The target is large ribosomal subunit protein uL23 from unclassified Actinomycetota.

Target sequence: MKDPRDIIISPIVSEKSYAAVEQKQYSFYIDPRVDKEEVKKAFEKIFNVTVLSVNTINVKAKPKRLGKSTGYSARMKKAIVKVGKKDKIDFFESTV

Starting minibinder sequence: PSPLERAIMRGARVLHDGRSSRRDLERARRRLLREARRSLRENGEVPPMAKIVLRVLRMRIEAQ

Computed backbone of the complex, before any changes:
């Protein structure tokens, strides 16, 4: 299994994704080469929760030049992860 | 948007930008952690989105 740290690229933060949090749904950009099962396993391991379902959406990455480098031959994939109603996401940054 | 919401959005943006440096990631994490700690003191909880963004920031920093 691919390292969970390499699967999840970034959380998606928008009004829509914030509203989905009320229904225990979390959206991410993920490595386009992984499938739903790998996303589920990575999310469960990282956040110690039960994943009920994962939906993935292919996103076409447009080439973006950053100085001399070409940033994107890589595509992105979105994952919408639904978590069990009673599961909580742990705050691992220690108590404040 | 609240300071917490701004810190969450900033963290997500820094993570999404493939050119972000370790220092950019650390700065975003520090800011978000400050706001998350404030939320815990004032409201007794930290919103799930803040926890998620913090966790991903830490993982990315450790991978640097």
């Amino acid at each position: 299994m691919k390292d969970p740290r390499d699967i999840i690229i970034s959380p998606i933060v928008s009004e829509k994704s914030y509203a989905a949090v009320e229904q225990k749904q979390y959206s991410f950009y993920i490595d386009p080469r992984v499938d739903k099962e790998e996303v589920k396993k990575a999310f469960e391991k990282i956040f110690n929760v039960t994943v009920l379902s994962v939906n993935t959406i292919n996103v076409k990455a447009k080439p973006k030049r950053l100085g001399k480098s070409t940033g994107y031959s890589a595509r992105m994939k979105k994952a919408i992860v639904k978590v069990g109603k009673k599961d909580k996401i742990d705050f691992f940054e220690s108590t404040v | 948007p609240s300071p917490l919401e701004r810190a969450i959005m900033r963290g997500a943006r820094v993570l999404h930008d493939g050119r972000s440096s370790r220092r950019d990631l650390e700065r975003a994490r520090r800011r978000l952690l400050r706001e998350a700690r404030r939320s815990l003191r004032e409201n007794g909880e930290v919103p799930p989105m803040a926890k998620i963004v913090l966790r991903v920031l830490r993982m990315r920093i450790e991978a640097q």

All structures and binding outcomes described here are computational predictions, and none has been measured.

## Round 1: K51R

K51R, in the binder's third helix, is predicted to leave binding essentially unchanged. Lysine hydrogen-bonds to the backbone of target I89 and lies against I89 and F91, and arginine does the same. Both offer a long hydrocarbon stem ending in a hydrogen-bond donor, which may be all this loop of the target requires. The starting design remains the current lead.

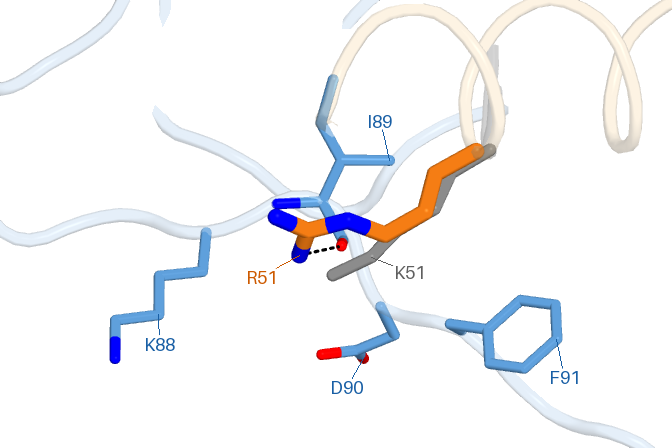
K51R beside target I89 and F91, with the old side chain in gray, the new one in orange and target residues in blue. Dashes in these pictures mark polar contacts in a single prediction; the description keeps to bonds found in a majority of the models.

## Round 2: E5R, H16F and V46I

Together, E5R, H16F and V46I are predicted to boost binding. In the binder's first helix, E5 only grazes target Y18, whereas R5 rests against it and forms a salt bridge with target E15. In the same helix, F16 gives up the histidine's hydrogen bond to target S10, keeps its contacts with Y29 and M76, and reaches K62. The binder's loop residue 46 meets target F91 as either valine or isoleucine.

Better charge pairing and more nonpolar contact are both plausible explanations, but no single change can take the credit. All three enter the current lead.

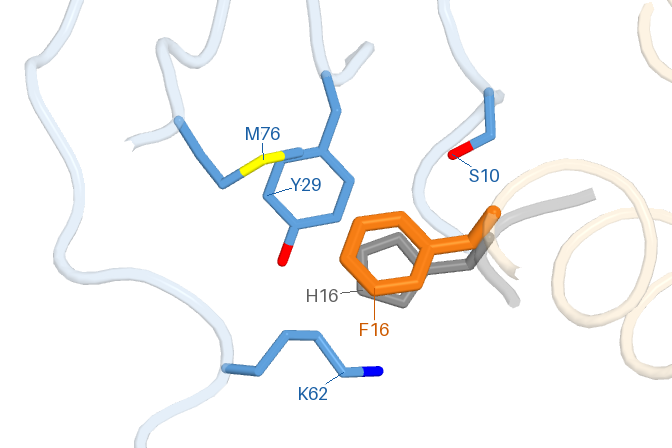
H16F with target S10, Y29, K62 and M76.

## Round 3: V56M

With V56M, the prediction shows no appreciable difference. In the binder's third helix, valine touches target P11, while the longer methionine also reaches target I8, I9, S10, F28 and F47. Binder I52 loses P11, however, and binder M49 trades V13 for V21. The added reach may simply redistribute the packing, and the current lead keeps valine.

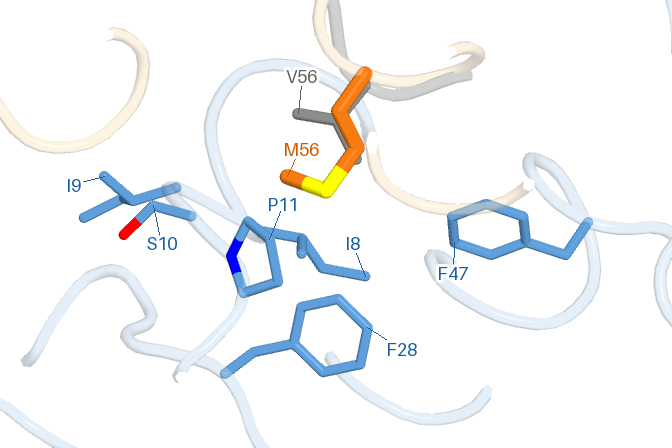
V56M among target I8, I9, S10, P11, F28 and F47.

## Round 4: M49L

M49L comes out ahead in the prediction and joins the current lead. Both side chains extend from the binder's third helix to target V13 and Y18. Elsewhere, binder I8 loses target Y18 and binder L33 loses its close contact with target F91, so the contacts do not explain the gain. Leucine is less flexible than methionine and may cost less to settle onto this nonpolar patch.

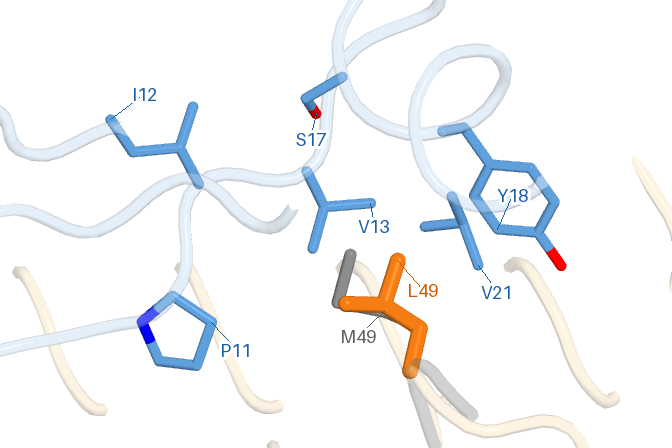
M49L near target V13, S17, Y18 and V21.

## Round 5: R58P

R58P is predicted to diminish binding sharply and is rejected. From the binder's third helix, R58 hydrogen-bonds to the backbone of target S94 and V96 and lies along T95 and V96, at the target's C-terminus. Proline makes no lasting contact. It also lacks the backbone NH that a helix relies on, and local distortion could explain why binder V56 loses target P11 and binder R60 loses its hydrogen bond to target I9.

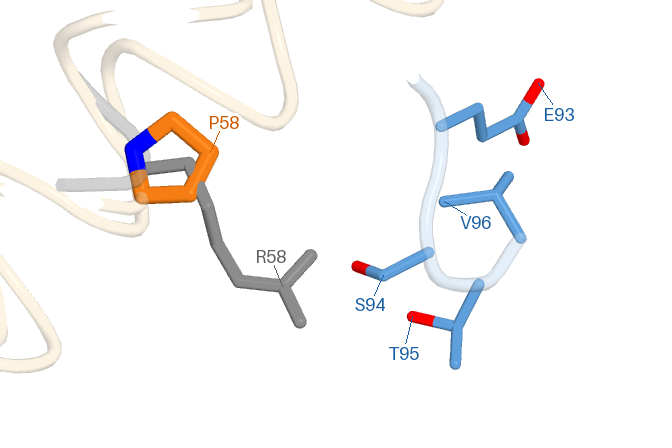
R58P beside target E93, S94, T95 and V96.

## Round 6: I8L, R60Y and E62D

The combination of I8L, R60Y and E62D is computed to be unfavorable. In the binder's first helix, L8 keeps target V13 and adds Y18. In the third, Y60 retains the arginine's hydrogen bond to the target I9 backbone, adds one to target I8 and leans on target R5. The shorter D62 loses the glutamate's marginal contact with that same arginine.

Meanwhile, binder L49, I52 and R58 lose their links to target V13, P11 and S94, respectively. These losses may outweigh the local gains, though the responsible change cannot be identified. None is kept.

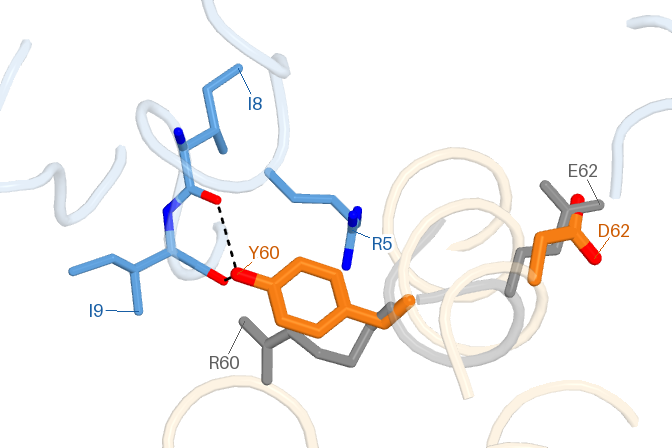
R60Y and E62D near target R5, I8 and I9.

## Round 7: F16Y

F16Y comes out behind in the prediction. In the current lead, binder F16 lies against target Y29 and K62, while tyrosine contacts Y29 and M76. The added hydroxyl finds no hydrogen-bond partner on the target, so it may be shedding water without compensation. Farther away, binder R29 gains a salt bridge to target E93, but R58 loses its bond to target S94. Phenylalanine stays.

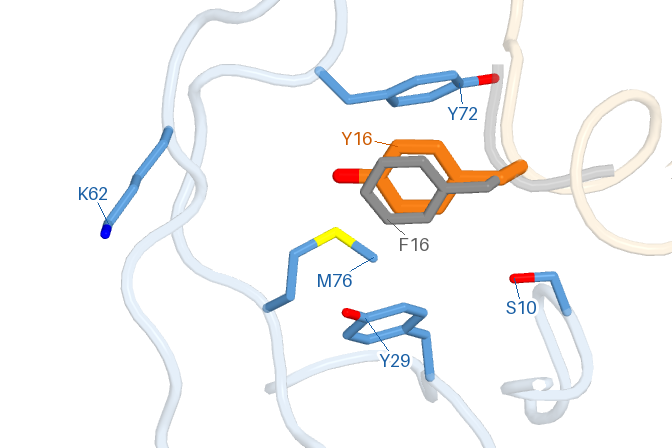
F16Y with target S10, Y29, K62, Y72 and M76.

## Round 8: F16I

At the same position, F16I is predicted to impair binding and is set aside. Isoleucine touches target S10, Y29 and M76 but not K62, and the backbone of binder A12 gains a hydrogen bond to S10. Taken with the tyrosine result, this suggests that the strand surface around target Y29 prefers a flat, wholly nonpolar ring to either a branched chain or a ring with a polar tip.

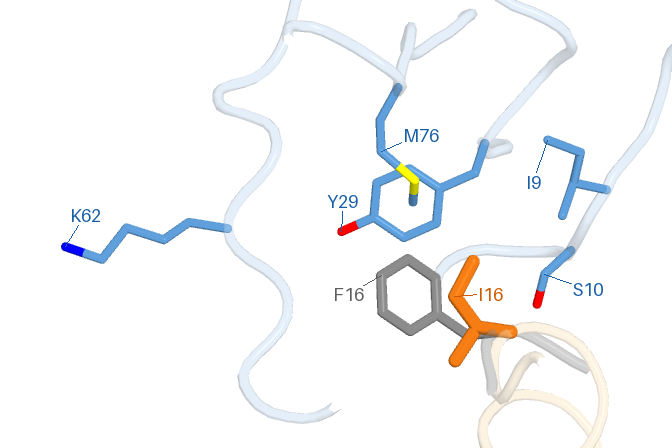
F16I with target I9, S10, Y29, K62 and M76.

## Round 9: L33A

L33A, in the binder's second helix, is computed to be unfavorable. Leucine only brushes target F91, E93 and V96. With alanine, V96 settles against position 33 and binder R37, which hydrogen-bonds to its backbone, while binder R58 loses its bond to target S94. Removing bulk seems to let the target's tail shift into a less favorable position. The current lead retains leucine.

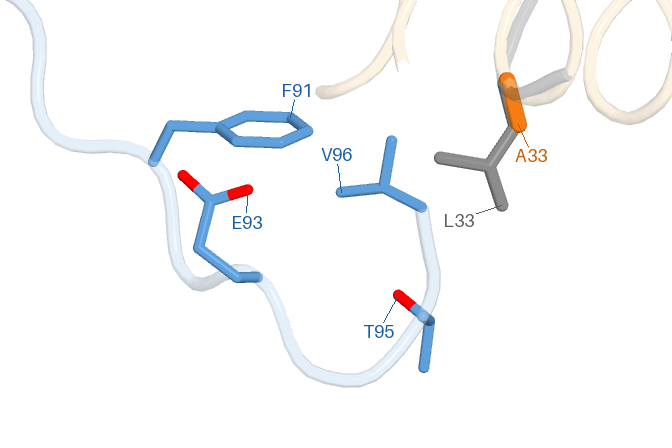
L33A near target F91, E93, T95 and V96.

## Round 10: R29I

R29I is predicted to diminish binding and is not adopted. From the binder's second helix, R29 reaches target V96, lying against it and hydrogen-bonding to its backbone. Isoleucine is shorter, has no side-chain donor and makes no steady contact. Binder L15, L33 and V56 gain nonpolar contacts elsewhere, but these apparently fail to replace the hold on the target's tail.

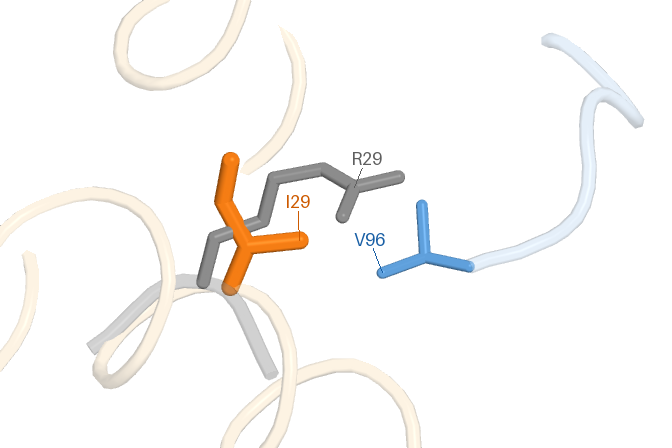
R29I beside target V96.

## Round 11: E26R

The charge reversal E26R falls behind in the prediction, so glutamate remains. Neither residue makes steady contact with the target from this part of the binder's second helix. Nearby, binder R29 pairs with target E93, R37 bonds to the target backbone at S94 and T95, and R58 loses S94. The effect is probably indirect, perhaps because another positive charge unsettles an already arginine-rich helix.

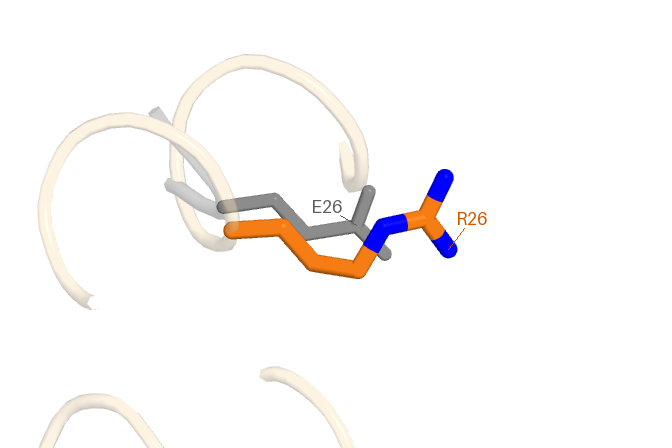
E26R, with no target residue close enough to be drawn.

## Round 12: R5K, R55N and R58T

Together, R5K, R55N and R58T are predicted to impair binding severely. Binder K5 keeps target Y18 but loses the salt bridge to E15. In the third helix, R55 bonds to the backbone of target I46 and lies against I46, F47 and T95. Asparagine keeps only F47 among these and bonds instead to the backbone of D90 and F92. T58 gives up the arginine's hold on target S94, T95 and V96, and merely skims F92.

The shorter side chains appear unable to span the same gaps, although their individual costs cannot be separated. The current lead keeps all three arginines.

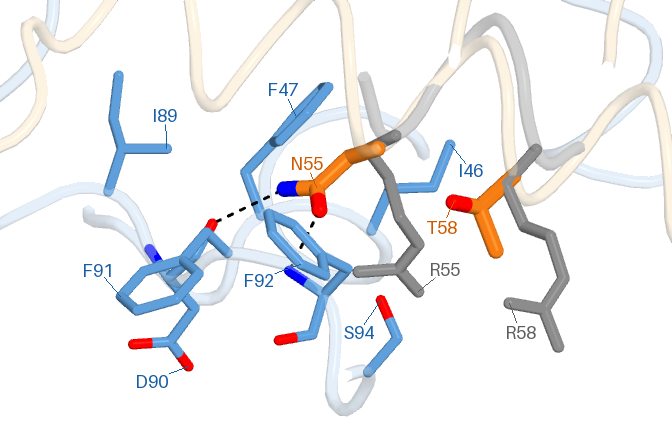
R55N and R58T near target I46, F47, D90, F92 and S94.

## Round 13: M9A

M9A is predicted to improve binding and is carried into the current lead. In the binder's first helix, methionine presses against target V13, which alanine hardly reaches. Binder L49 shifts from target V13 to S17, V56 gains target I8, and P48 loses target Y26. The smaller residue may let the binder seat more comfortably, and alanine's strong preference for helices could also help.

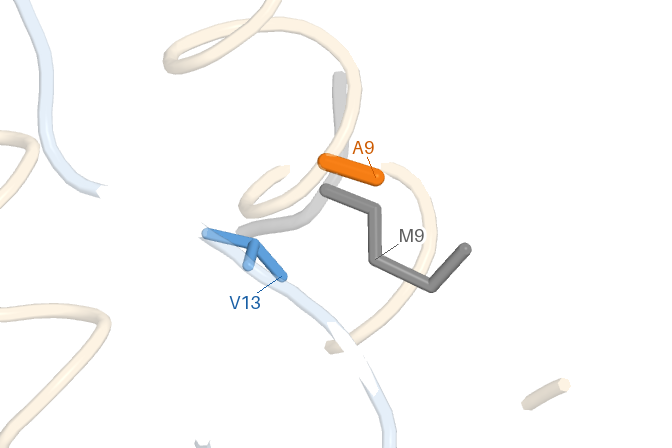
M9A beside target V13.

## Round 14: R37I

R37I is computed to be unfavorable and is dropped. In the current lead, R37 extends from the binder's second helix to form a salt bridge with target E93, while isoleucine has no lasting partner. Binder R29 picks up E93, but L54, R55 and R58 lose their links to target V96, T95 and S94, respectively. The original salt bridge may help position the whole tail.

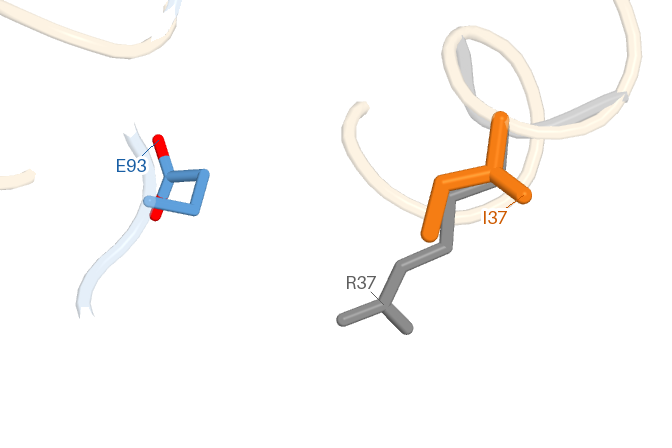
R37I beside target E93.

## Round 15: R5Y, I8M and R37Q

R5Y, I8M and R37Q together come out behind in the prediction. Binder Y5 lies against target V13, S14 and Y18, replacing the salt bridge to E15 with a hydrogen bond to its backbone. Binder M8 keeps V13 and adds Y18. Binder Q37 loses the salt bridge to target E93 and only grazes S94 and T95.

Again R29 takes up E93, while L54 and R55 lose contacts with the target's tail. The extra packing may not repay the lost charge pairs, but no change is tested alone here. The current lead stands.

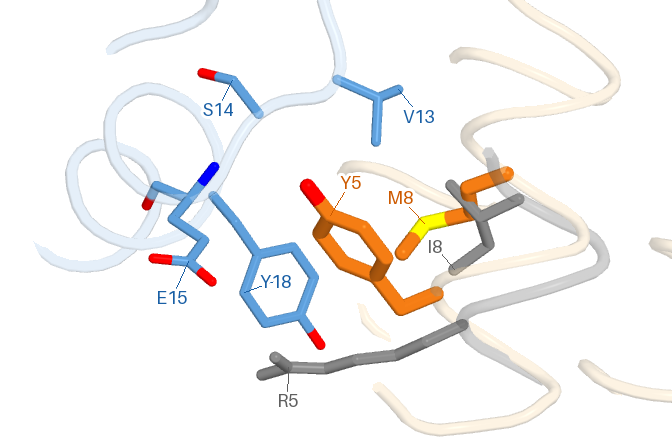
R5Y and I8M near target V13, S14, E15 and Y18.

## Round 16: A9R, P48K and L49S

The combination of A9R, P48K and L49S is predicted to diminish binding drastically and is rejected. In the current lead, binder A9 sits just at the edge of target V13, P48 rests on V21, and L49 covers S17, Y18 and V21. The variant cannot be placed reliably on the target, so its contacts are unknown. Putting charged and polar groups against this largely nonpolar surface is a likely cause, though the blame cannot be assigned to one change.

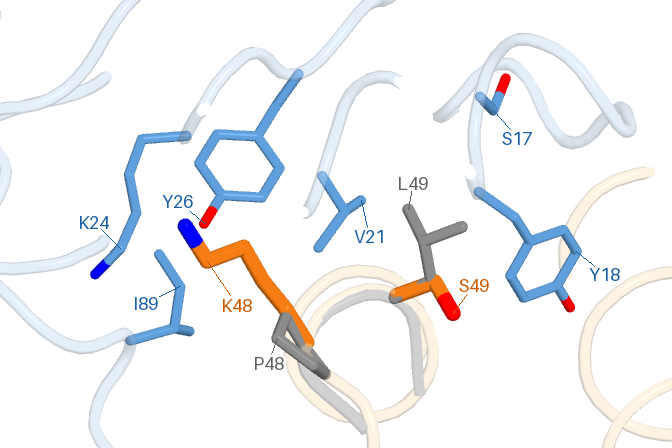
L49S and P48K, with the variant laid onto the earlier design's pose, near target S17, Y18, V21 and Y26.

## What the target wants

The best design carries E5R, M9A, H16F, V46I and M49L, and is predicted to bind far better than the starting design.

Final sequence: PSPLRRAIARGARVLFDGRSSRRDLERARRRLLREARRSLRENGEIPPLAKIVLRVLRMRIEAQ

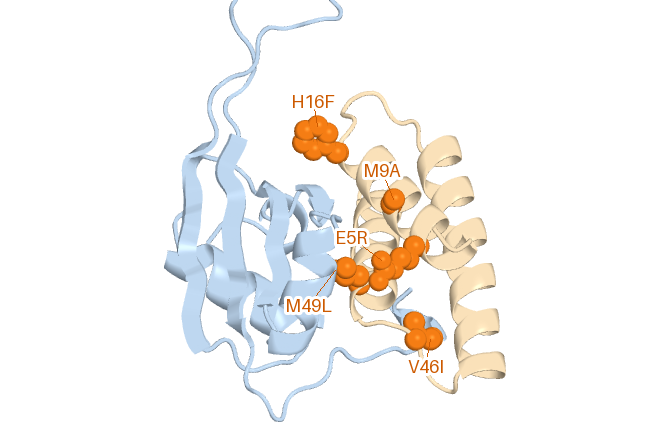
The whole final complex, with the target in pale blue, the binder in pale orange and side chains that differ from the start as orange spheres.

The predictions favor a nonpolar center built largely from the binder's third helix. Binder I52 contacts target P11, Y26, F28, F47 and I89, with V53 and V56 also meeting P11, while L33, I46 and L54 gather around target F91. Leucine is preferred to methionine at binder position 49, against target Y18 and V21, and phenylalanine to tyrosine or isoleucine at position 16, against target Y29. A small residue is favored at binder position 9, and extra length at position 56 brings no predicted benefit.

Around this center, the predictions favor long, positively charged side chains. Binder R29, R37 and R58 hold the target's C-terminal tail through E93 and the backbone, and replacing any one of them alone is computed to be unfavorable. Binder R5 pairs with target E15, R55 lies against F47 and T95, and R60 bonds to the I9 backbone, although these arginines are tested only in combined changes. Lysine and arginine serve equally at binder position 51.

The predictions argue against shortening the arginines that reach the tail, placing proline at binder position 58, trimming L33 to alanine or adding positive charge at position 26. They also disfavor making positions 9, 48 and 49 polar together. A new contact is best judged by what happens to the rest of the interface as it forms.